The target was 2-amino-4-hydroxy-6-hydroxymethyldihydropteridine pyrophosphokinase, an enzyme of folate biosynthesis. The site lay across helices and neighbouring loops, where small and nonpolar side chains sat among charged ones.

The target sequence: MRIGYLGLGSNVGDRAANLRSAIRLIDRHGVSVEAVSGGYETEPVGEIADQPDFLNAVARIRTALEPVGLLDVCKAVEAEQGRLFGGPRHGPRTLDVDLLLLGDLELSTERLTLPHREVTTRRFVLVPLLELDPALRLPDGTRLRECLDRLGGGQRVEPAGPVV

The starting design, a helical minibinder of 76 residues: MDLEEEMIDYFLEVIEGNPQASQILRGMIRRLRREAGSMSREEILEEMEHIFVFFLVVSPEHEDEVEELYERVLAQ

Predicted starting complex, target first:
């Protein structure tokens, strides 16, 4: 059994309900959800402009699944959410589920990189993650608190209340 | 054998070489079978969709064939 962390995000519809549904679906696939951070209102990052703000949170999980099996669960939860809440089969996703950390594992494959490559560079990941585990380190010893402290302004992250 | 059971049997056969996916899928099936007696048809089809979507995530090369089978399940 390993402790891991999943990033949850939604910027479409009832964002909080989408995150709560994600947590329920994760548990349905046999991945134990031990704790969920508060929600955070965050601005979109990346190349696609004019997206609505995200509601982001982090879930701490416990699982015996290997990294690829856990990734398959993450992908299935994303797909199930889209289909079950009336979205077209191939339409825009209402939910992102990202595998951030799994124990002390380090790997980089075609399908998966652990630790997640954005875990040290995005406030919307670090803030809720450090809420759940303020002393968290990467497998290489990097302290995530220090990563957060080194990030400058320009990434808006505002508390938005509890998710669960 | 009804179409739901035919679909489930096909999924399990296709992924038997993937032990973790098989374990997850068998767990989902066991949950559905345990609870089906207290579920509406619509609720059962919703759970079948969870199973179907998980299978597609782990075995995307079978998408066209499985979509056709699932459409037949929905039509009955």
């Amino acid at each position: 059994m390993r402790i891991g962390y999943l990033g949850l995000g939604s910027n479409v519809g009832d964002r909080a309900a989408n995150l709560r549904s994600a947590i329920r679906l994760i548990d349905r696939h046999g991945v134990s959800v031990e704790a969920v951070s508060g929600g955070y209102e965050t601005e979109p990052v990346g190349e696609i402009a004019d997206q609505p703000d995200f509601l982001n949170a982090v879930a701490r999980i416990r699982t015996a699944l290997e990294p690829v099996g856990l990734l398959d669960v993450c992908k299935a939860v994303e797909a199930e959410q889209g289909r079950l809440f009336g979205g077209p089969r191939h339409g825009p996703r209402t939910l992102d589920v990202d595998l951030l950390l799994l124990g002390d594992l380090e790997l980089s494959t075609e399908r998966l990189t652990l630790p997640h490559r954005e875990v040290t560079t995005r406030r919307f990941v670090l803030v809720p993650l450090l809420e759940l585990d303020p002393a968290l380190r990467l497998p290489d010893g990097t302290r995530l608190r220090e990563c957060l402290d080194r990030l400058g302004g320009g990434q808006r992250v505002e508390p938005a209340g509890p998710v669960v | 054998m009804d179409l739901e059971e035919e679909m489930i049997d096909y999924f399990l056969e296709v992924i038997e070489g993937n032990p973790q996916a098989s374990q997850i899928l068998r767990g989902m099936i066991r949950r559905l079978r345990r609870e089906a007696g207290s579920m509406s048809r619509e609720e059962i089809l919703e759970e079948m969709e969870h199973i179907f979507v998980f299978f597609l995530v782990v075995s995307p090369e079978h998408e066209d064939e499985v979509e056709e089978l699932y459409e037949r399940v929905l039509a009955q």

Nothing here was measured at the bench; every structure and outcome was computed.

The first variant put asparagine in place of Gln20 and histidine in place of Phe54. Gln20, on the binder's second helix, had rested against the target's Leu65 and Glu66 and hydrogen-bonded to the Glu66 backbone. Phe54, on the third helix, had touched the target's His29 and Ala76. Following these replacements, the complex was predicted to be far less stable. The binder could not be placed reliably, and this variant alone could not show which change was responsible.

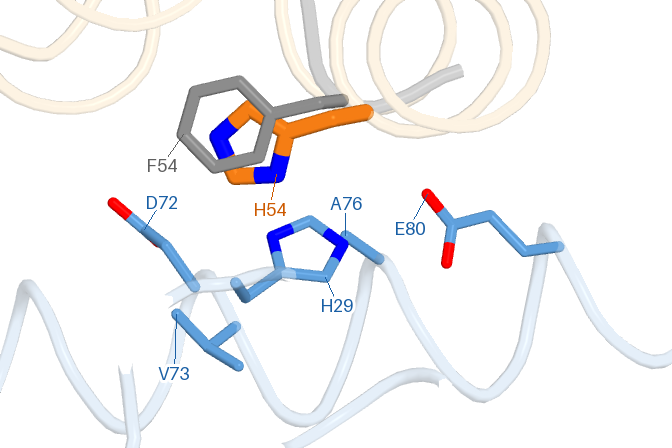
Histidine in place of Phe54 near the target's His29 and Ala76, with the old side chain gray, the new one orange and target residues blue. Each close-up shows one of several predicted models, with close polar atoms joined by dashes; the text counts only contacts that most of the models share.

Next came glutamine in place of Glu67, a fourth-helix residue that had only grazed the target's Arg83 and Arg89. This variant's modelled grip was about as tight as before. Glutamine made a hydrogen bond to Arg83, which apparently added little, and the starting design remained the running best.

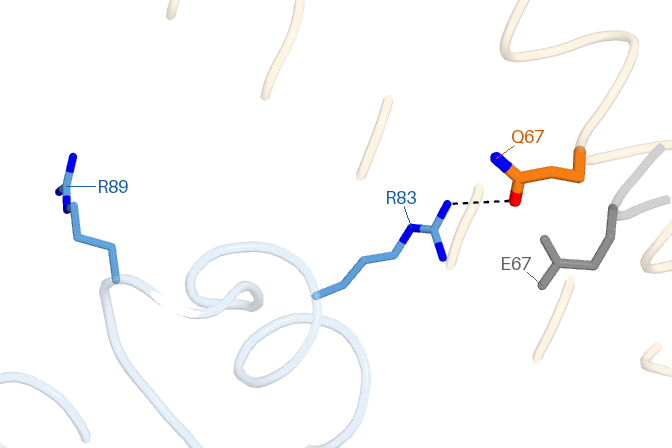
Glutamine in place of Glu67, with the target's Arg83 and Arg89.

Leucine in place of Phe54 changed only the residue lying against the target's His29 and Ala76. The short version: binding was predicted to be far worse. No dependable arrangement of the two proteins emerged. Leucine is nonpolar too, so the size or flat shape of the ring probably mattered.

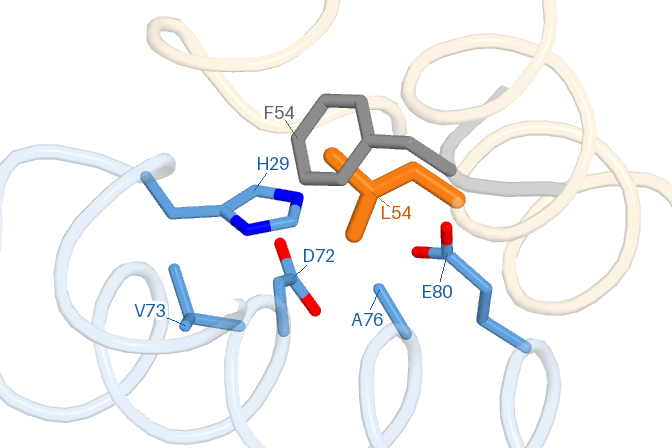
Leucine in place of Phe54, among the target's His29, Asp72, Val73 and Ala76.

Another variant paired serine in place of Gln20 with alanine in place of Val66. Gln20 had met the target's Leu65 and Glu66, while Val66, on the binder's fourth helix, had no lasting contact. The pair was likely an improvement, and became the running best. Ser20 hydrogen-bonded to the backbone of the target's Gly69, binder Ile24 gained contact with Gly69 and Val73, and binder Arg31 bonded to the backbone of target Asp27. Some contact with the target's Glu80 and Arg83 was lost. The shorter serine may have let the second helix settle closer, although neither replacement was tested alone.

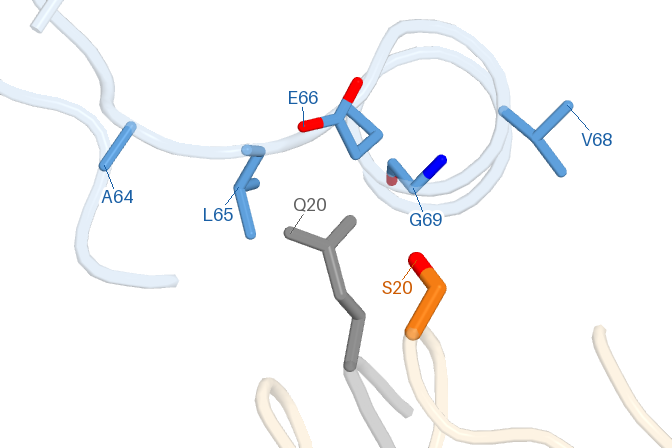
Serine in place of Gln20, beside the target's Leu65, Glu66 and Gly69.

On that background came arginine in place of Phe54, whose ring now touched the target's Asp72 as well as His29 and Ala76. The expected effect on affinity was strongly detrimental. The binder's position became uncertain. Even with an aspartate nearby, a flexible, charged side chain seemed a poor substitute for the ring.

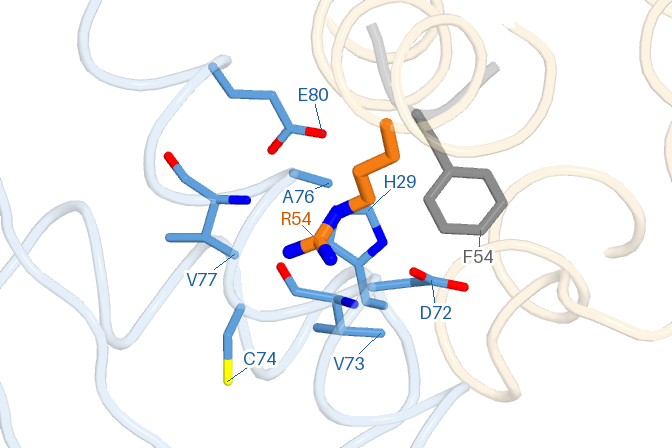
Arginine in place of Phe54, laid onto the earlier design's pose near the target's His29, Asp72 and Ala76.

Asparagine in place of Phe54 offered those same three target residues a small, neutral amide. In the prediction, this replacement greatly weakened binding. Again the complex had no trustworthy geometry, plausibly because asparagine supplied little nonpolar surface and is costly to take out of water.

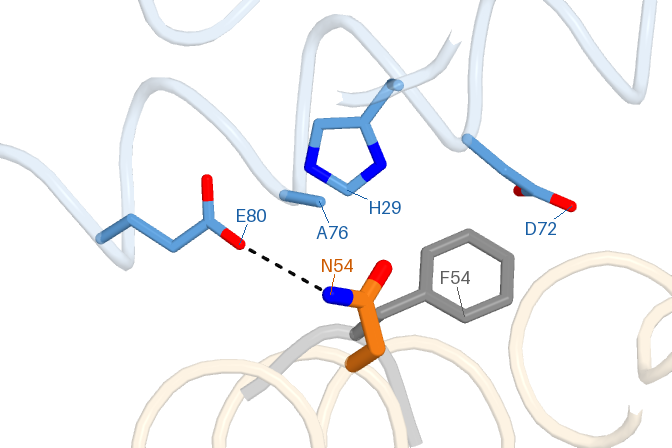
Asparagine in place of Phe54, with the target's His29, Asp72 and Ala76.

Then came alanine in place of Ser20 together with phenylalanine in place of Ile24, both on the second helix. The serine had bonded to the target's Gly69 backbone, and the isoleucine had nestled against Leu65, Gly69 and Val73. Following the two replacements, the computed complex was much less stable. It gave no reliable contacts to inspect. Losing the hydroxyl, crowding the surface with a ring, or both could have been the cause.

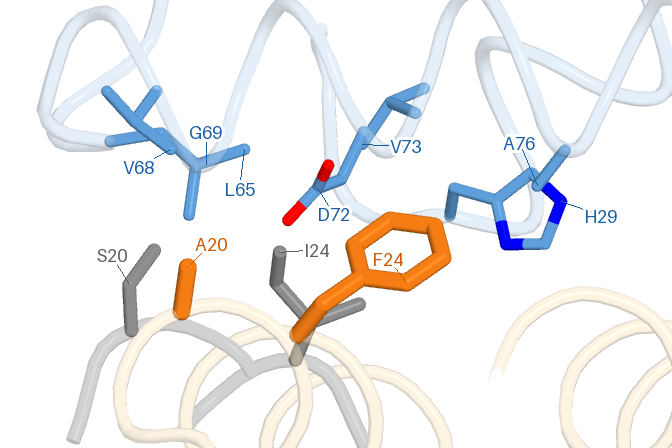
Phenylalanine in place of Ile24 and alanine in place of Ser20, near the target's Leu65, Gly69 and Val73.

The next variant had valine in place of Ile15 and histidine in place of Ser20. Ile15, on the first helix, had no regular partner on the target, whereas Ser20 had its bond to target Gly69. The predicted grip was far looser than before. Val15 stayed out of contact, and His20 leaned on the target's Glu66 instead. Binder Glu63 gained a salt bridge to target Arg89, but Arg31 lost its bond to target Asp27, and Phe54 came away from target His29. The bulkier histidine may have shifted the binder, though a contribution from Val15 could not be excluded.

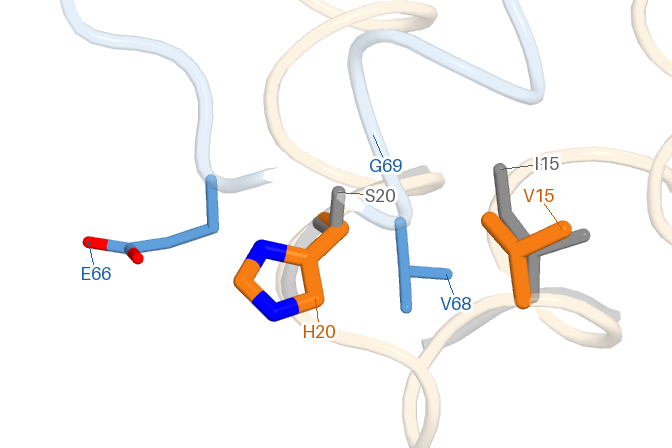
Histidine in place of Ser20 and valine in place of Ile15, with the target's Glu66, Val68 and Gly69.

Leucine in place of Phe54 then returned, now on the design carrying Ser20 and Ala66, where the ring met the target's His29, Asp72 and Ala76. In short, worse binding was expected. Of those partners, leucine kept only Asp72. Binder Val53 picked up Ala76 and binder His50 hydrogen-bonded to target Glu80, but these gains apparently did not make up for the ring's reach.

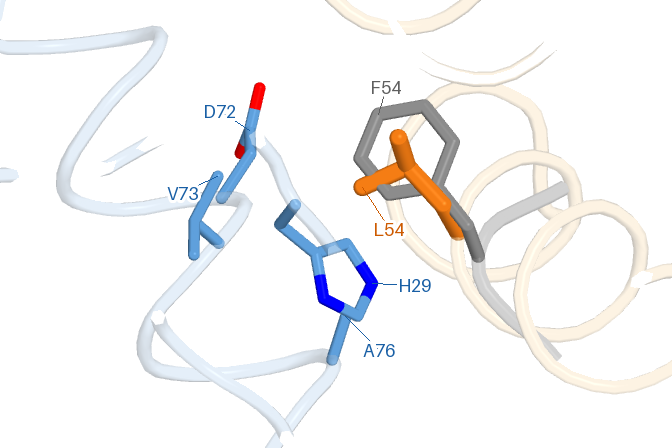
Leucine in place of Phe54, beside the target's His29, Asp72 and Ala76.

Threonine then went in place of both Ile24 and Phe54. The first had covered the target's Leu65, Gly69 and Val73, and the second His29, Asp72 and Ala76. The combination was likely a setback. Thr24 touched Val73 and hydrogen-bonded to His29, while Thr54 retained His29 and Ala76. Binder His50 gained a bond to target Glu80, but Arg31 lost contacts with the target's Asp27 and Arg28. The new hydrogen bonds seemed not to repay the lost packing, with each replacement's share unknown.

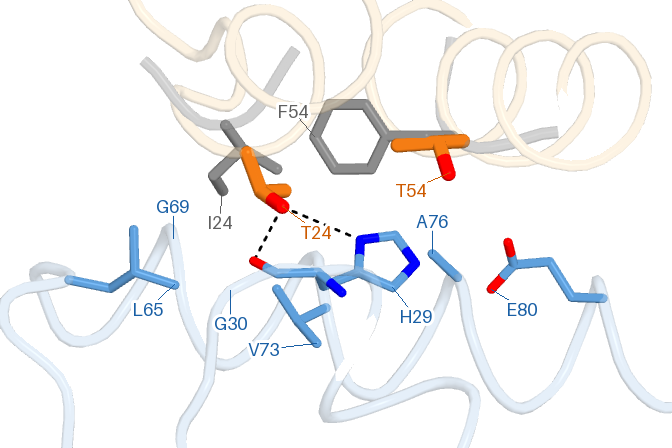
Threonines in place of Ile24 and Phe54, with the target's His29, Val73 and Ala76.

Arginine in place of Glu49 reversed a charge on the third helix, where the glutamate had formed a salt bridge with the target's Arg83. The predicted effect on affinity was strongly beneficial, and this variant became the running best. Arg49 lay against the target's Glu80 and formed a salt bridge with it. Binder His50 regained its hydrogen bond to Glu80, and binder Glu35 paired with target Arg28, although binder Arg31 also came near that like charge. Engaging Glu80 from two adjacent positions probably anchored the helix better.

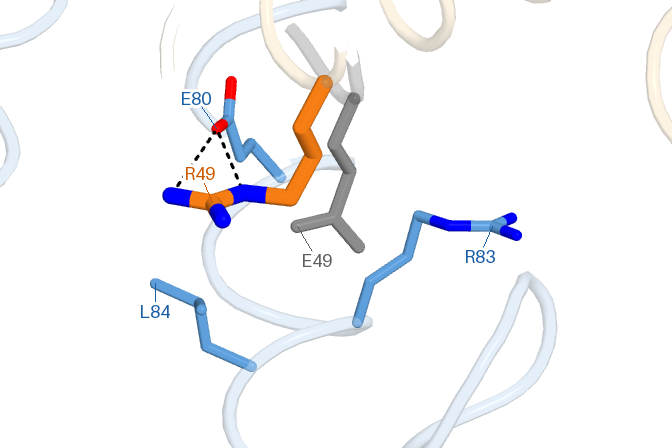
Arginine in place of Glu49, with the target's Glu80, Arg83 and Leu84.

Farther along that helix came valine in place of Leu56, which had just brushed the target's Arg83. This replacement left modelled binding essentially as it was, and was not kept. Valine made no persistent contact, though binder Asp64 gained a salt bridge to target Arg89. The position appeared peripheral.

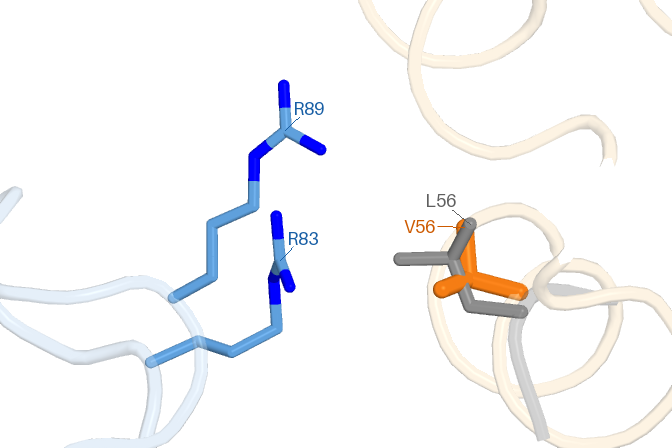
Valine in place of Leu56, near the target's Arg83 and Arg89.

Tryptophan in place of Glu46 altered a third-helix residue that had formed a salt bridge with the target's Arg24. Following this replacement, the complex was computed to be far less stable. The tryptophan rested on the target's Leu84, suggesting that a nonpolar contact here was worth less than the charge pair, or that the large ring fitted awkwardly.

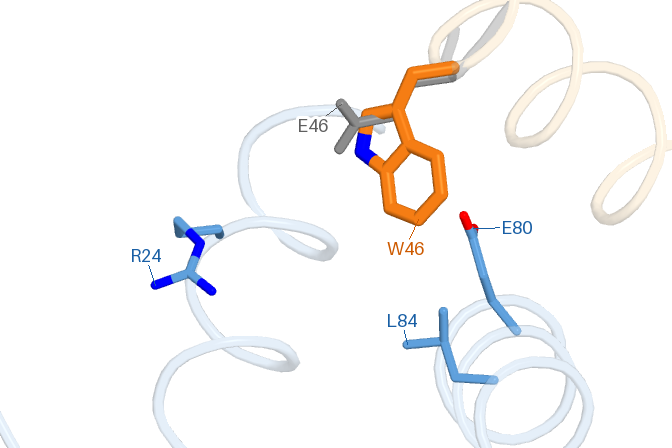
Tryptophan in place of Glu46, with the target's Arg24, Glu80 and Leu84.

Valine in place of Ile24 took one carbon from the side chain facing the target's Leu65, Gly69 and Val73. The variant's predicted grip was tighter than before, making it the running best. Valine kept all three partners. Binder Gln23 now reached Leu65 and the backbone of target Ala64, and Phe54 reached Val73, while His50 and Val53 gave up the target's Leu25 and Ala76, respectively. A smaller side chain that stayed nonpolar may have let its neighbours approach more closely.

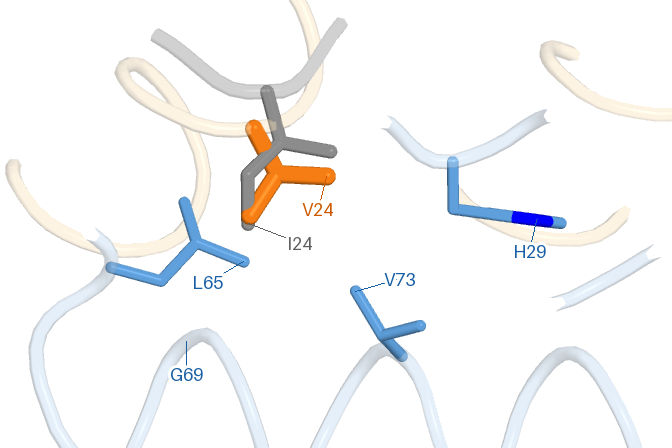
Valine in place of Ile24, among the target's Leu65, Gly69 and Val73.

Aspartate in place of Glu35 shortened a second-helix side chain that had paired with the target's Arg28. In brief, binding was predicted to be about unchanged, and glutamate stayed. Aspartate found no steady partner, so that salt bridge probably contributed little.

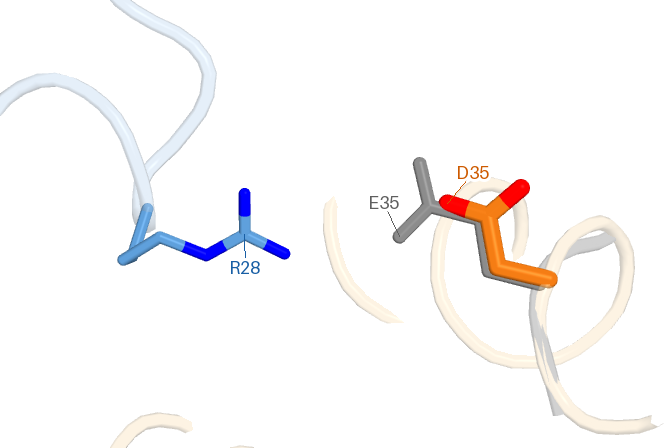
Aspartate in place of Glu35, with the target's Arg28.

Tyrosine in place of Phe52 added a hydroxyl to a third-helix ring that had scarcely reached the target's Arg83. It was likely a wash, and was not carried forward. Tyrosine made no sustained contact, consistent with a position outside the main interface.

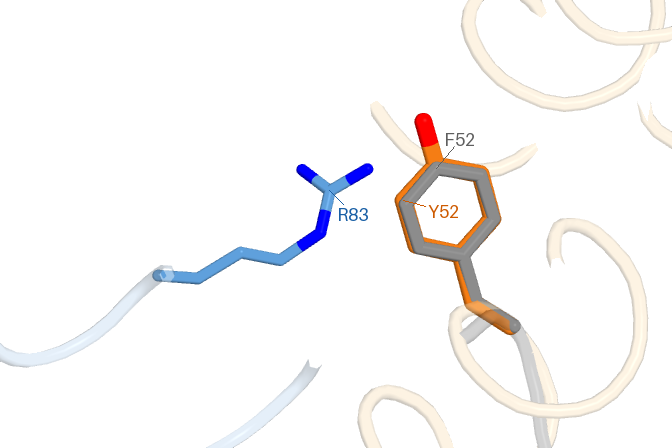
Tyrosine in place of Phe52, with the target's Arg83.

Arginine in place of Glu63 reversed a fourth-helix charge that had formed a salt bridge with the target's Arg89. No appreciable effect on affinity was expected, and the running best stood. Arg63 had no stable contact, and binder Val53 slipped off target Ala79. The lost bridge, made to a loop, may have been too exposed to matter much.

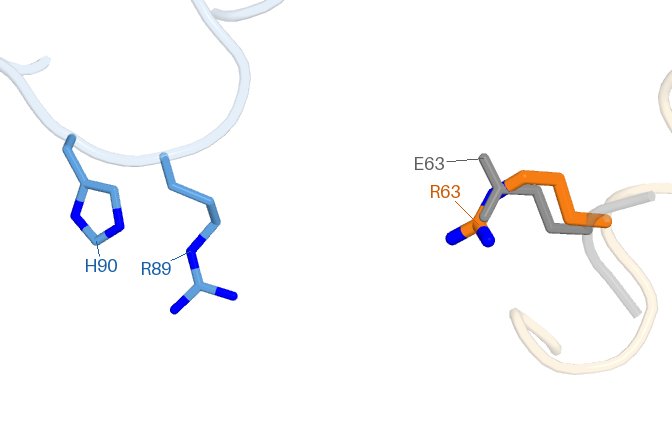
Arginine in place of Glu63, near the target's Arg89 and His90.

The best design overall carried serine in place of Gln20, valine in place of Ile24, arginine in place of Glu49 and alanine in place of Val66. It had a confidently modelled interface and was predicted to bind far better than the start.

Its sequence: MDLEEEMIDYFLEVIEGNPSASQVLRGMIRRLRREAGSMSREEILEEMRHIFVFFLVVSPEHEDEAEELYERVLAQ

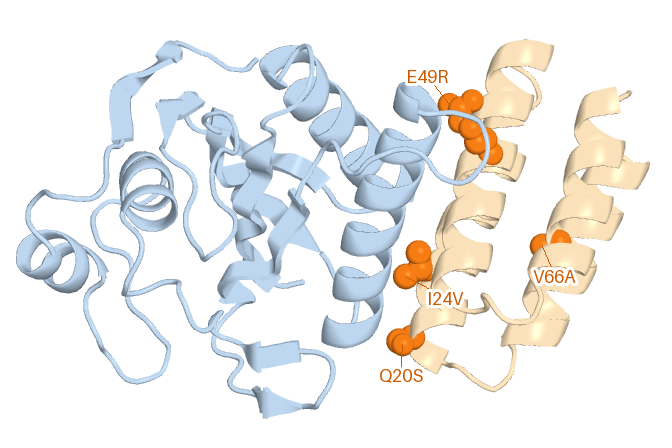
The whole final complex, with the target pale blue, the binder pale orange and side chains that differ from the start as orange spheres.

So what did this target want from a binder? The predictions favored an interface carried by the second and third helices. At its centre, the ring of Phe54 met the target's His29, Asp72, Val73 and Ala76, with the binder's Met28, Val53, Val57 and Val58 packing nearby. They favored a compact, nonpolar valine at binder position 24, and a small serine at 20, though serine arrived together with Ala66 and its hydrogen bond was not among the final contacts. Among the charges, they favored arginine at 49, joining His50 in holding the target's Glu80, and glutamate at 46, facing the target's Arg24.

The changes tried at binder positions 35, 52, 56, 63 and 67 mattered little, even where a salt bridge disappeared. The predictions argued against giving up the phenylalanine at 54, against trading Glu46 for a large aromatic residue and, on the evidence of paired replacements only, against adding bulk at 20 or 24.